User: The target is a bacterial response regulator receiver sensor signal transduction histidine kinase: MEKMNSEKIRVLLVDDEEGFRSAIARRLGKRGIFPMQAGSGEECLEILGVEPVDVVVLDVKMPGIGGIETLKIIRTSHANVQVILLTGNVAVSDGVEGIKSGAFDYLTKPVEIDHLHTKIMQAFDIRKLQQEQEKEREYRAKLEKKWLKQSALWPLEPCPPVLHMK

The starting nanobody, numbered sequentially, is: EVQLVESGGGLVQAGGSLGLSCSASGLTSRIISMGWYRQAPGKQREFVARIEVLGKIDYADTVKGRFTISRDNAKNTVYLQMNSLKPEDTAVYYCSSKDVFSRKYWGQGTLVTVSS

Modelled complex:
Amino acid sequence: MEKMNSEKIRVLLVDDEEGFRSAIARRLGKRGIFPMQAGSGEECLEILGVEPVDVVVLDVKMPGIGGIETLKIIRTSHANVQVILLTGNVAVSDGVEGIKSGAFDYLTKPVEIDHLHTKIMQAFDIRKLQQEQEKEREYRAKLEKKWLKQSALWPLEPCPPVLHMK
Amino acid sequence: EVQLVESGGGLVQAGGSLGLSCSASGLTSRIISMGWYRQAPGKQREFVARIEVLGKIDYADTVKGRFTISRDNAKNTVYLQMNSLKPEDTAVYYCSSKDVFSRKYWGQGTLVTVSS
């Protein structure tokens, strides 16, 4: 059995139905993923403000701000977090709106746990790639700054003379 | 794995004020909210106030304008300042907390008695 990246894959499971949420958390636990849990979109945003999270699994239909509005806030304020939506079996339009709003993917309920696990792993891979790309951009920006500082300290030399055309 | 200890309860005259505090110990780094509930004799436990980790505050309608919840994050302590107390506020006050895994923790309670 593949030893999990579980302490490295930080999942937040968001659903207002505690029984369903607990059952999913237990099944993910058998696969080495121990998700944080929120009962509302508002609680989800509180956790995101204080905990690093890689992937949010987010129910669309919840009281309060709901899943789609929560997704939009996540994309604005926590852009590196990947979101997988859970939709009702007749809510195709919610899934499409979710994708347009930047969700990684959506799944219809009832949720098959191996499929959810696969989507979580795929979303985590995208997050890792984004992190690597950001590190590369930051490194290039540091090198450019260092280069500009070094150029400002050394006088420009004239273009070398054309001395040995042979 | 979180222990909550309340203090500050006692006897106070109607119209008076009283401050409660609740200290959290144990694995407190994952707490996302702390708050207060109360239970009068023969009644169900009812919500009083809650403060969330990012500062959002909620009050029960029966205490708005009279009670103020606040928190000292460095000390993992939540406070409830109760002003303009009424005999109806007489209850055992319980501190509560919830963590990022949706686990709930309760203190042992502190008695507040408001005499007329």

Advisor: All structures and binding effects here are computed predictions, untested by experiment.

User: Binder R30, in CDR1, forms a salt bridge with target E51. Is R30→Y beneficial, detrimental or neutral?

Advisor: Strongly detrimental, by prediction. The mutant has no reliable modelled pose. Tyrosine lacks a positive charge, so losing the salt bridge is the likely cause.

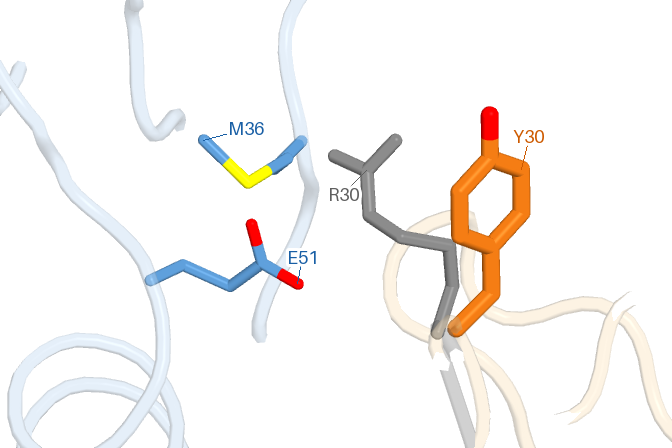
R30→Y overlaid on the earlier pose near target M36 and E51, with the old side chain gray, the new one orange and target residues blue. Here and below, any dashes link polar atoms that lie close in one sampled model; the text follows the consensus of the predictions, so the two can differ.

User: Binder S29 has no steady target contact, while E52, in CDR2, lies against the like-charged target E46. Does S29→D/E52→D bind less well than the starting design?

Advisor: Yes, it is predicted to bind less well, and its placement is uncertain. Aspartate keeps a negative charge at 52, so any repulsion probably remains, but either swap could cause the decline.

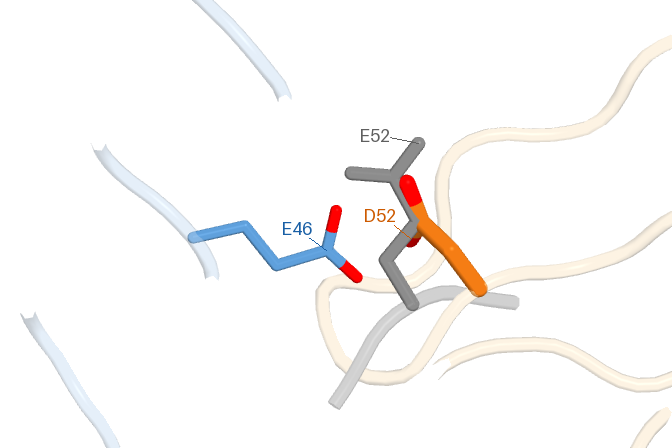
E52→D beside target E46.

User: Binder V100, in CDR3, touches target M36 and E51 and shares a backbone hydrogen bond with Q37. Does V100→Y make a better binder?

Advisor: No, a far worse one in the prediction, with no dependable pose. A rigid aromatic ring may not fit where the two backbones meet.

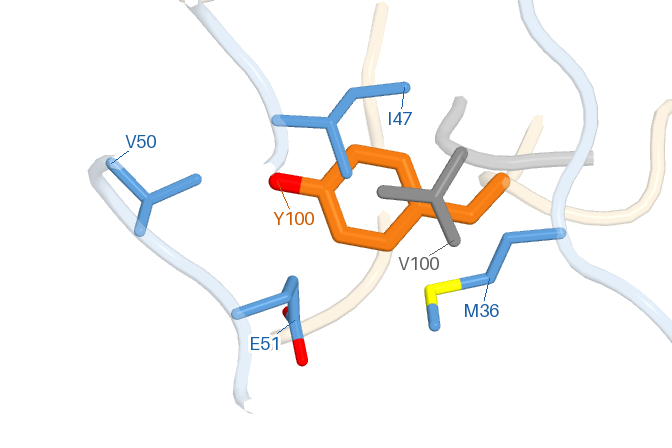
V100→Y among target M36, I47, V50 and E51.

User: Next to that valine, binder F101 rests on target P35 and M36. Which label fits V100→F/F101→L: beneficial, detrimental or neutral?

Advisor: Detrimental, with a large predicted loss and no clear docking. Another ring at 100 may crowd the backbone pairing, though losing the ring at 101 could also matter.

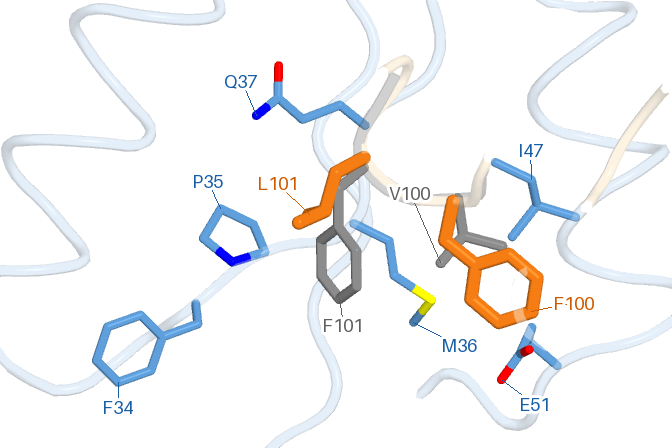
V100→F/F101→L overlaid near target F34, P35, M36, Q37, I47 and E51.

User: Binder V53 touches target V50, and binder S102 hydrogen-bonds to target R21. Does V53→L/S102→D bind less well than the starting design?

Advisor: Yes, much less well, as modelled. Its contacts cannot be assigned. Aspartate might seem a good partner for arginine, but any attraction could be outweighed by the cost of burying a charge or fitting a longer side chain at 53.

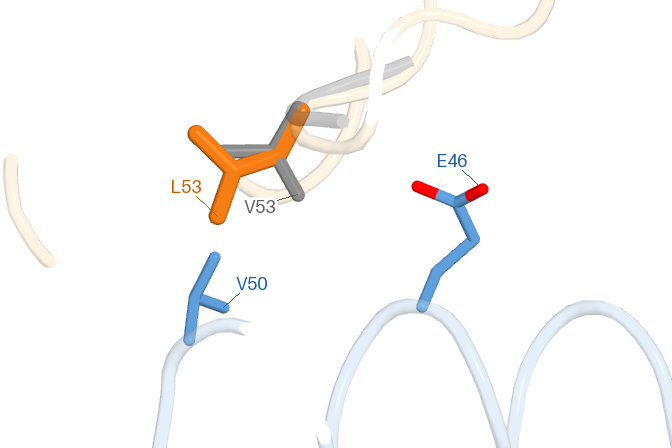
V53→L overlaid near target E46 and V50.

User: Binder E52 still faces the negative charge of target E46. Does E52→L make a better binder?

Advisor: Yes, predicted binding improves greatly, making this the best design so far. L52 lies against target E46, the backbone of binder V53 gains a hydrogen bond to that glutamate, and binder K56 reaches target E42. Leucine probably removes the repulsion while covering the glutamate's nonpolar stem, letting CDR2 settle against this acidic helix.

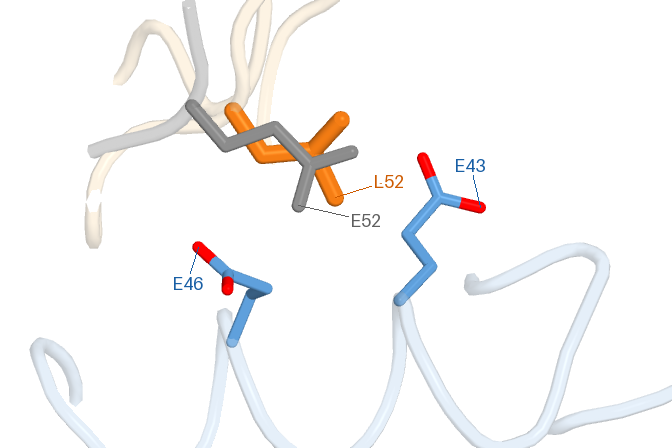
E52→L beside target E43 and E46.

User: With L52 carried forward, binder K56 touches target E42, and binder V100 meets target M36, Q37 and E51. Is K56→L/V100→A beneficial, detrimental or neutral?

Advisor: Beneficial in the prediction, so both swaps are kept. L56 touches target E42 and E46. A100 loses target E51 but retains M36 and the backbone bond to Q37. Binder R30 now also touches target V50 and hydrogen-bonds to its backbone. Broader packing along the helix may explain the gain, though neither swap is tested alone.

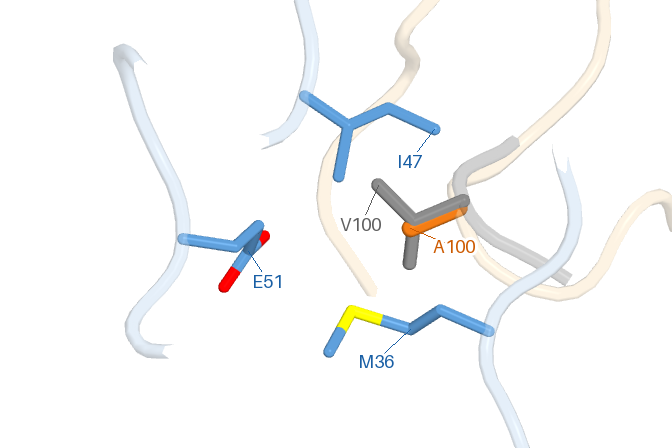
V100→A near target M36, I47 and E51.

User: Binder F101 covers target P35 and M36, while binder S102 bonds to target R21 and touches Q37. Does F101→I/S102→Y bind less well than the best design so far?

Advisor: Yes, far less well by prediction, and no convincing complex emerges. Branched isoleucine may be a poor substitute for the flat ring, although the tyrosine could contribute.

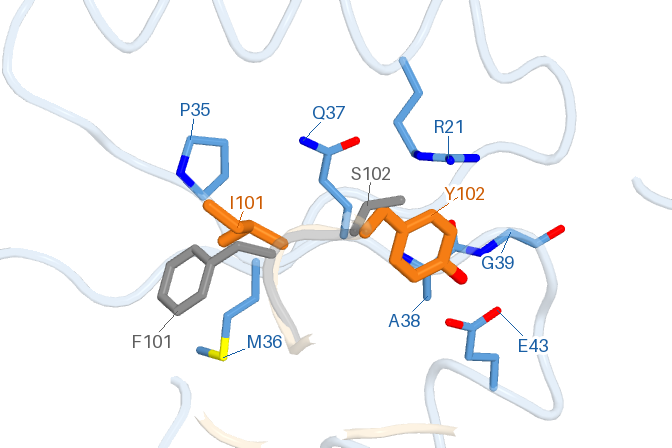
F101→I/S102→Y overlaid near target R21, P35, M36, Q37, A38, G39 and E43.

User: Binder G55 only grazes target E46, and binder F101 sits on target P35 and M36. Does G55→L/F101→P improve the binder?

Advisor: No, it is computed to be much worse, with its position unresolved. Replacing glycine and introducing proline both restrict the backbone, so either loop may be distorted, on top of losing the aromatic ring.

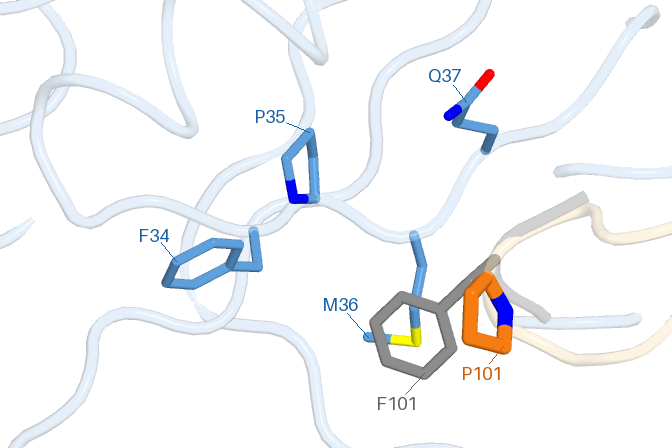
F101→P overlaid near target F34, P35, M36 and Q37.

User: Binder R30 engages target V50 and E51. Binder L54 lies across target E46, G49 and V50, with a backbone hydrogen bond to E46. Is R30→H/L54→N beneficial, detrimental or neutral?

Advisor: Severely detrimental, as modelled, with no trustworthy pose. Histidine is shorter than arginine and mostly uncharged, and asparagine is polar, so the salt bridge and nonpolar packing may both suffer.

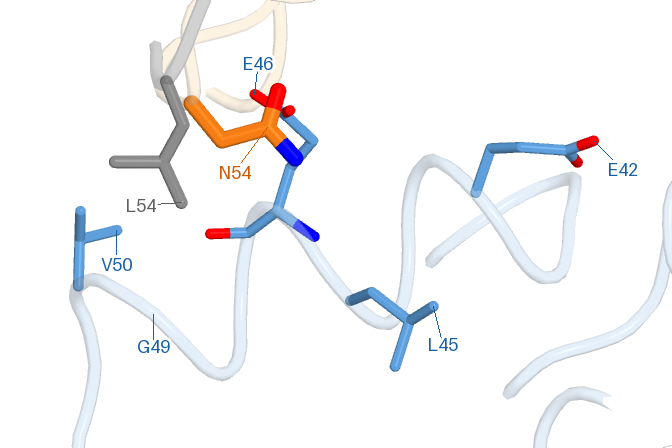
L54→N overlaid near target E42, L45, E46, G49 and V50.

User: Binder A100 contacts target M36 and Q37, and binder S102 contacts target R21 and Q37. Does A100→R/S102→W bind less well than the best design so far?

Advisor: No, it is predicted to bind better, and both swaps carry forward. R100 keeps the earlier contacts and adds a salt bridge to target E51. W102 trades the hydrogen bond to target R21 for one to E18, and spreads over E18, R21, Q37, A38 and G39. The gain plausibly comes from that wider coverage, the new charge pair, or both.

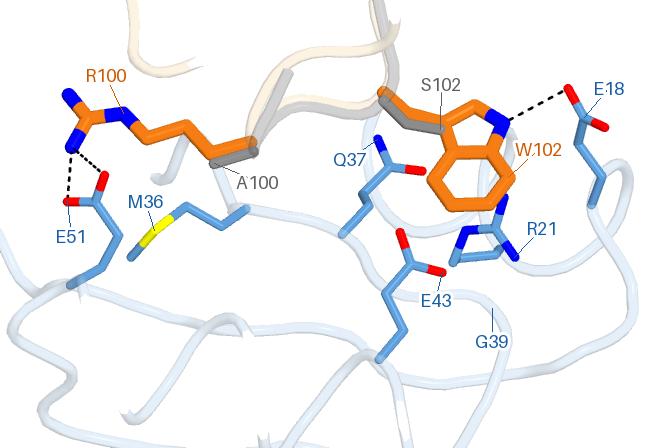
A100→R/S102→W among target E18, R21, M36, Q37, G39, E43 and E51.

User: Binder R50 makes no consistent target contact, while F101 still rests on target P35 and M36. Does R50→K/F101→I make a better binder?

Advisor: No, a far worse one is predicted, without a settled pose. Both mutants containing I101 fare badly, which suggests the ring matters, but each carries a second swap.

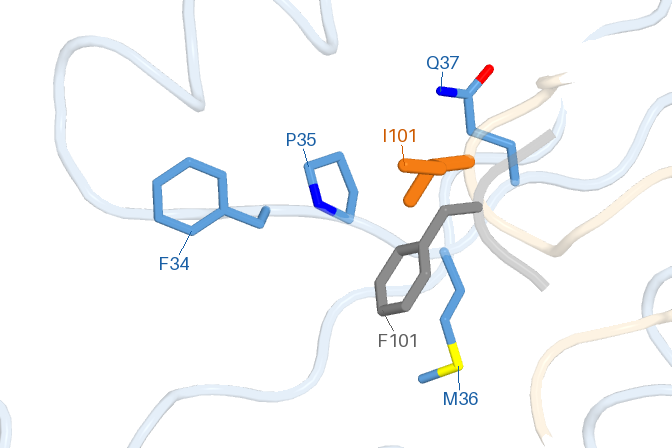
F101→I overlaid near target F34, P35, M36 and Q37.

User: Binder L52 touches target E43 and E46, and binder R100 pairs with target E51. Which label suits L52→Y/R100→A: beneficial, detrimental or neutral?

Advisor: Neutral: predicted binding is about the same, so L52 and R100 stay. Y52 touches the same glutamates, and A100 keeps target M36 and the Q37 backbone bond without the salt bridge. Binder R30 also loses its packing against target E51, and binder V53 its hydrogen bond. The R100 salt bridge seems dispensable here, unless tyrosine compensates for it.

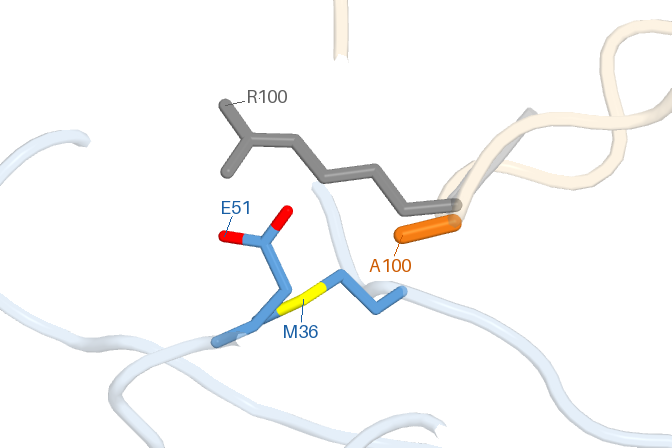
R100→A near target M36 and E51.

User: Binder L54 spans target E46, G49 and V50. Does L54→N on its own bind less well than the best design so far?

Advisor: Yes, far less well in the prediction, and it cannot be placed reliably. This single swap suggests that the helix surface around target G49 and V50 needs leucine's nonpolar shape, which a polar amide cannot supply.

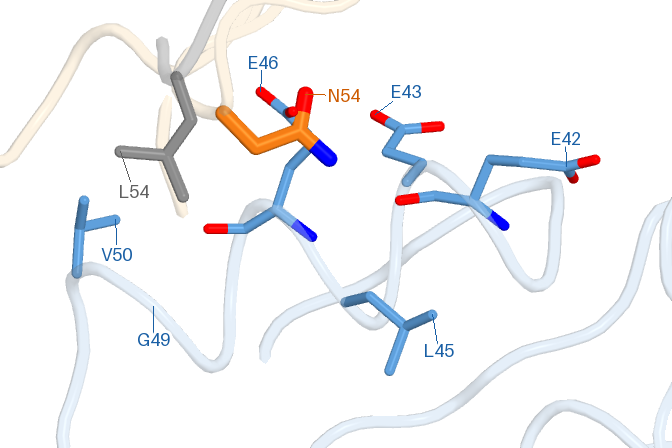
L54→N overlaid near target E42, E43, L45, E46, G49 and V50.

User: Binder L56 meets target E42 and E46, and binder F101 meets target P35 and M36. Does L56→I/F101→H make a better binder?

Advisor: No, a much worse one, as computed. I56 preserves the helix contacts, whereas H101 holds target M36 but loses P35. That points toward the smaller, more polar ring as the problem, without proving it.

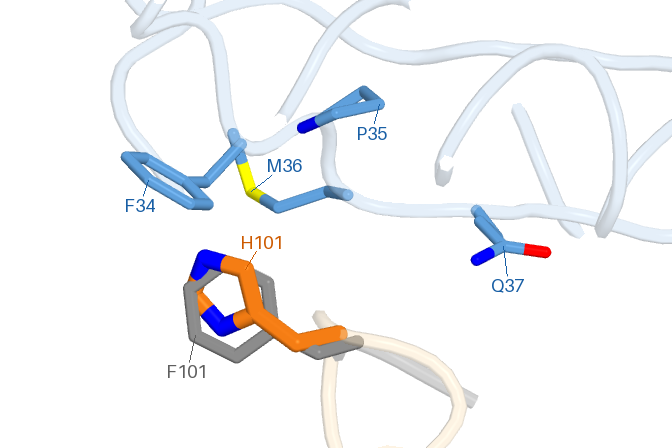
F101→H beside target F34, P35, M36 and Q37.

User: Binder L52 lies against target E43 and E46, while binder V53 touches target V50 and bonds through its backbone to E46. Is L52→N/V53→I beneficial, detrimental or neutral?

Advisor: Detrimental by a wide predicted margin, with no dependable docking. Asparagine may sacrifice nonpolar packing, and isoleucine may crowd a spot suited to valine. Their effects cannot be separated.

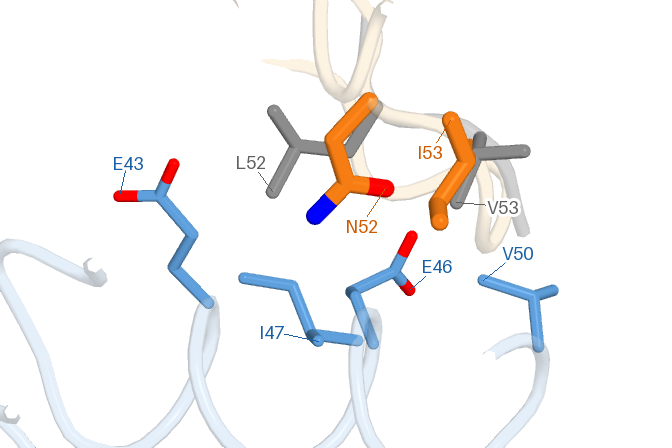
L52→N/V53→I overlaid near target E43, E46, I47 and V50.

User: Binder R50, in CDR2, has no steady partner on the target. Does R50→N bind less well than the best design so far?

Advisor: Yes, predicted binding falls sharply and the pose becomes uncertain. Direct contacts do not explain this. Arginine might support the loop's shape or offer favorable charge near the acidic helix.

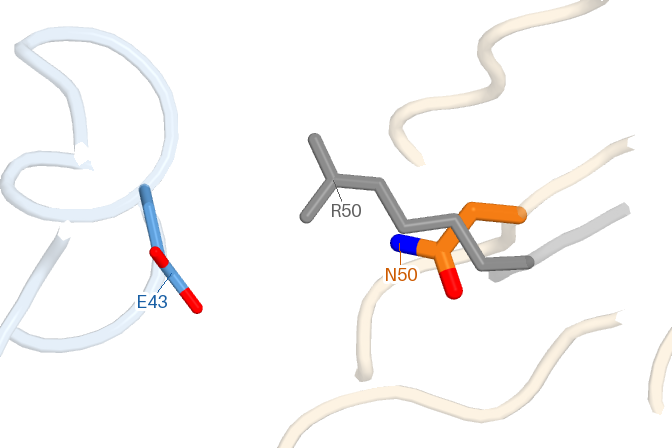
R50→N near target E43.

User: Binder L54 covers target E46, G49 and V50. Does L54→Y make a better binder?

Advisor: No, a far worse one by prediction, with no credible placement. Since asparagine also fares badly, this position probably depends on both the size and the nonpolar character of leucine.

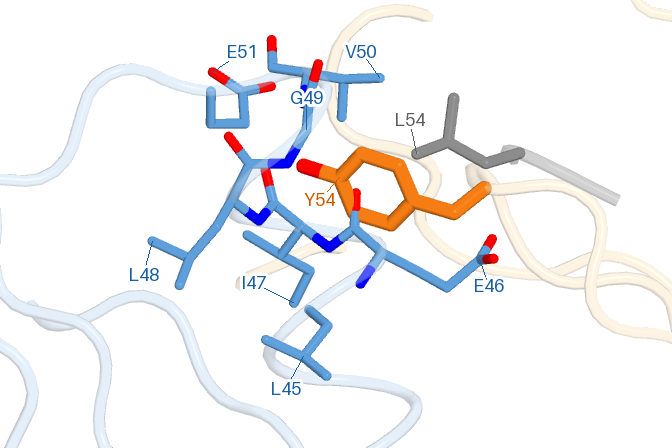
L54→Y overlaid near target L45, E46, I47, L48, G49, V50 and E51.

User: Which design is best overall?

Advisor: The one carrying E52→L/K56→L/V100→R/S102→W relative to the start. It is predicted to bind far better than the starting nanobody, and its interface is modelled with confidence.

Its sequence is: EVQLVESGGGLVQAGGSLGLSCSASGLTSRIISMGWYRQAPGKQREFVARILVLGLIDYADTVKGRFTISRDNAKNTVYLQMNSLKPEDTAVYYCSSKDRFWRKYWGQGTLVTVSS

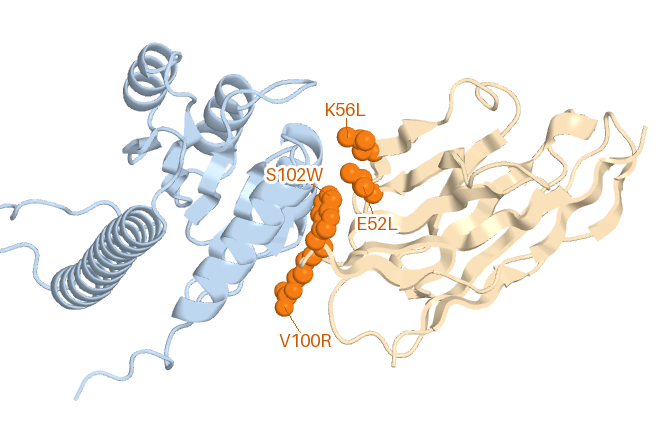
The whole final complex, with the target pale blue, the binder pale orange and side chains that differ from the start as orange spheres.

User: What does this target want from a binder?

Advisor: The predictions favor a nonpolar CDR2 face, made of L52, V53, L54 and L56, against the target helix from E42 to V50, with backbone hydrogen bonds to E46. Replacing the acid at binder position 52 with leucine is the clearest single gain, and tyrosine also appears tolerated there. Around this face, positive binder residues meet target glutamates: R30 and R100 pair with E51, K98 with E43, and K104 with E18, though those lysines are never varied.

In CDR3, the predictions favor a backbone bond from position 100 to target Q37, which valine, alanine and arginine all allow. They also favor binder F101 over target P35 and M36 and, introduced together with R100, a broad tryptophan at 102 reaching target E18 and R21.

They argue against an acid at binder position 52, an aromatic ring at 100, asparagine or tyrosine at 54, and giving up R30 or R50, even though R50 has no steady contact. Every mutant that replaces binder F101 or enlarges V53 also fares badly, although always alongside another swap.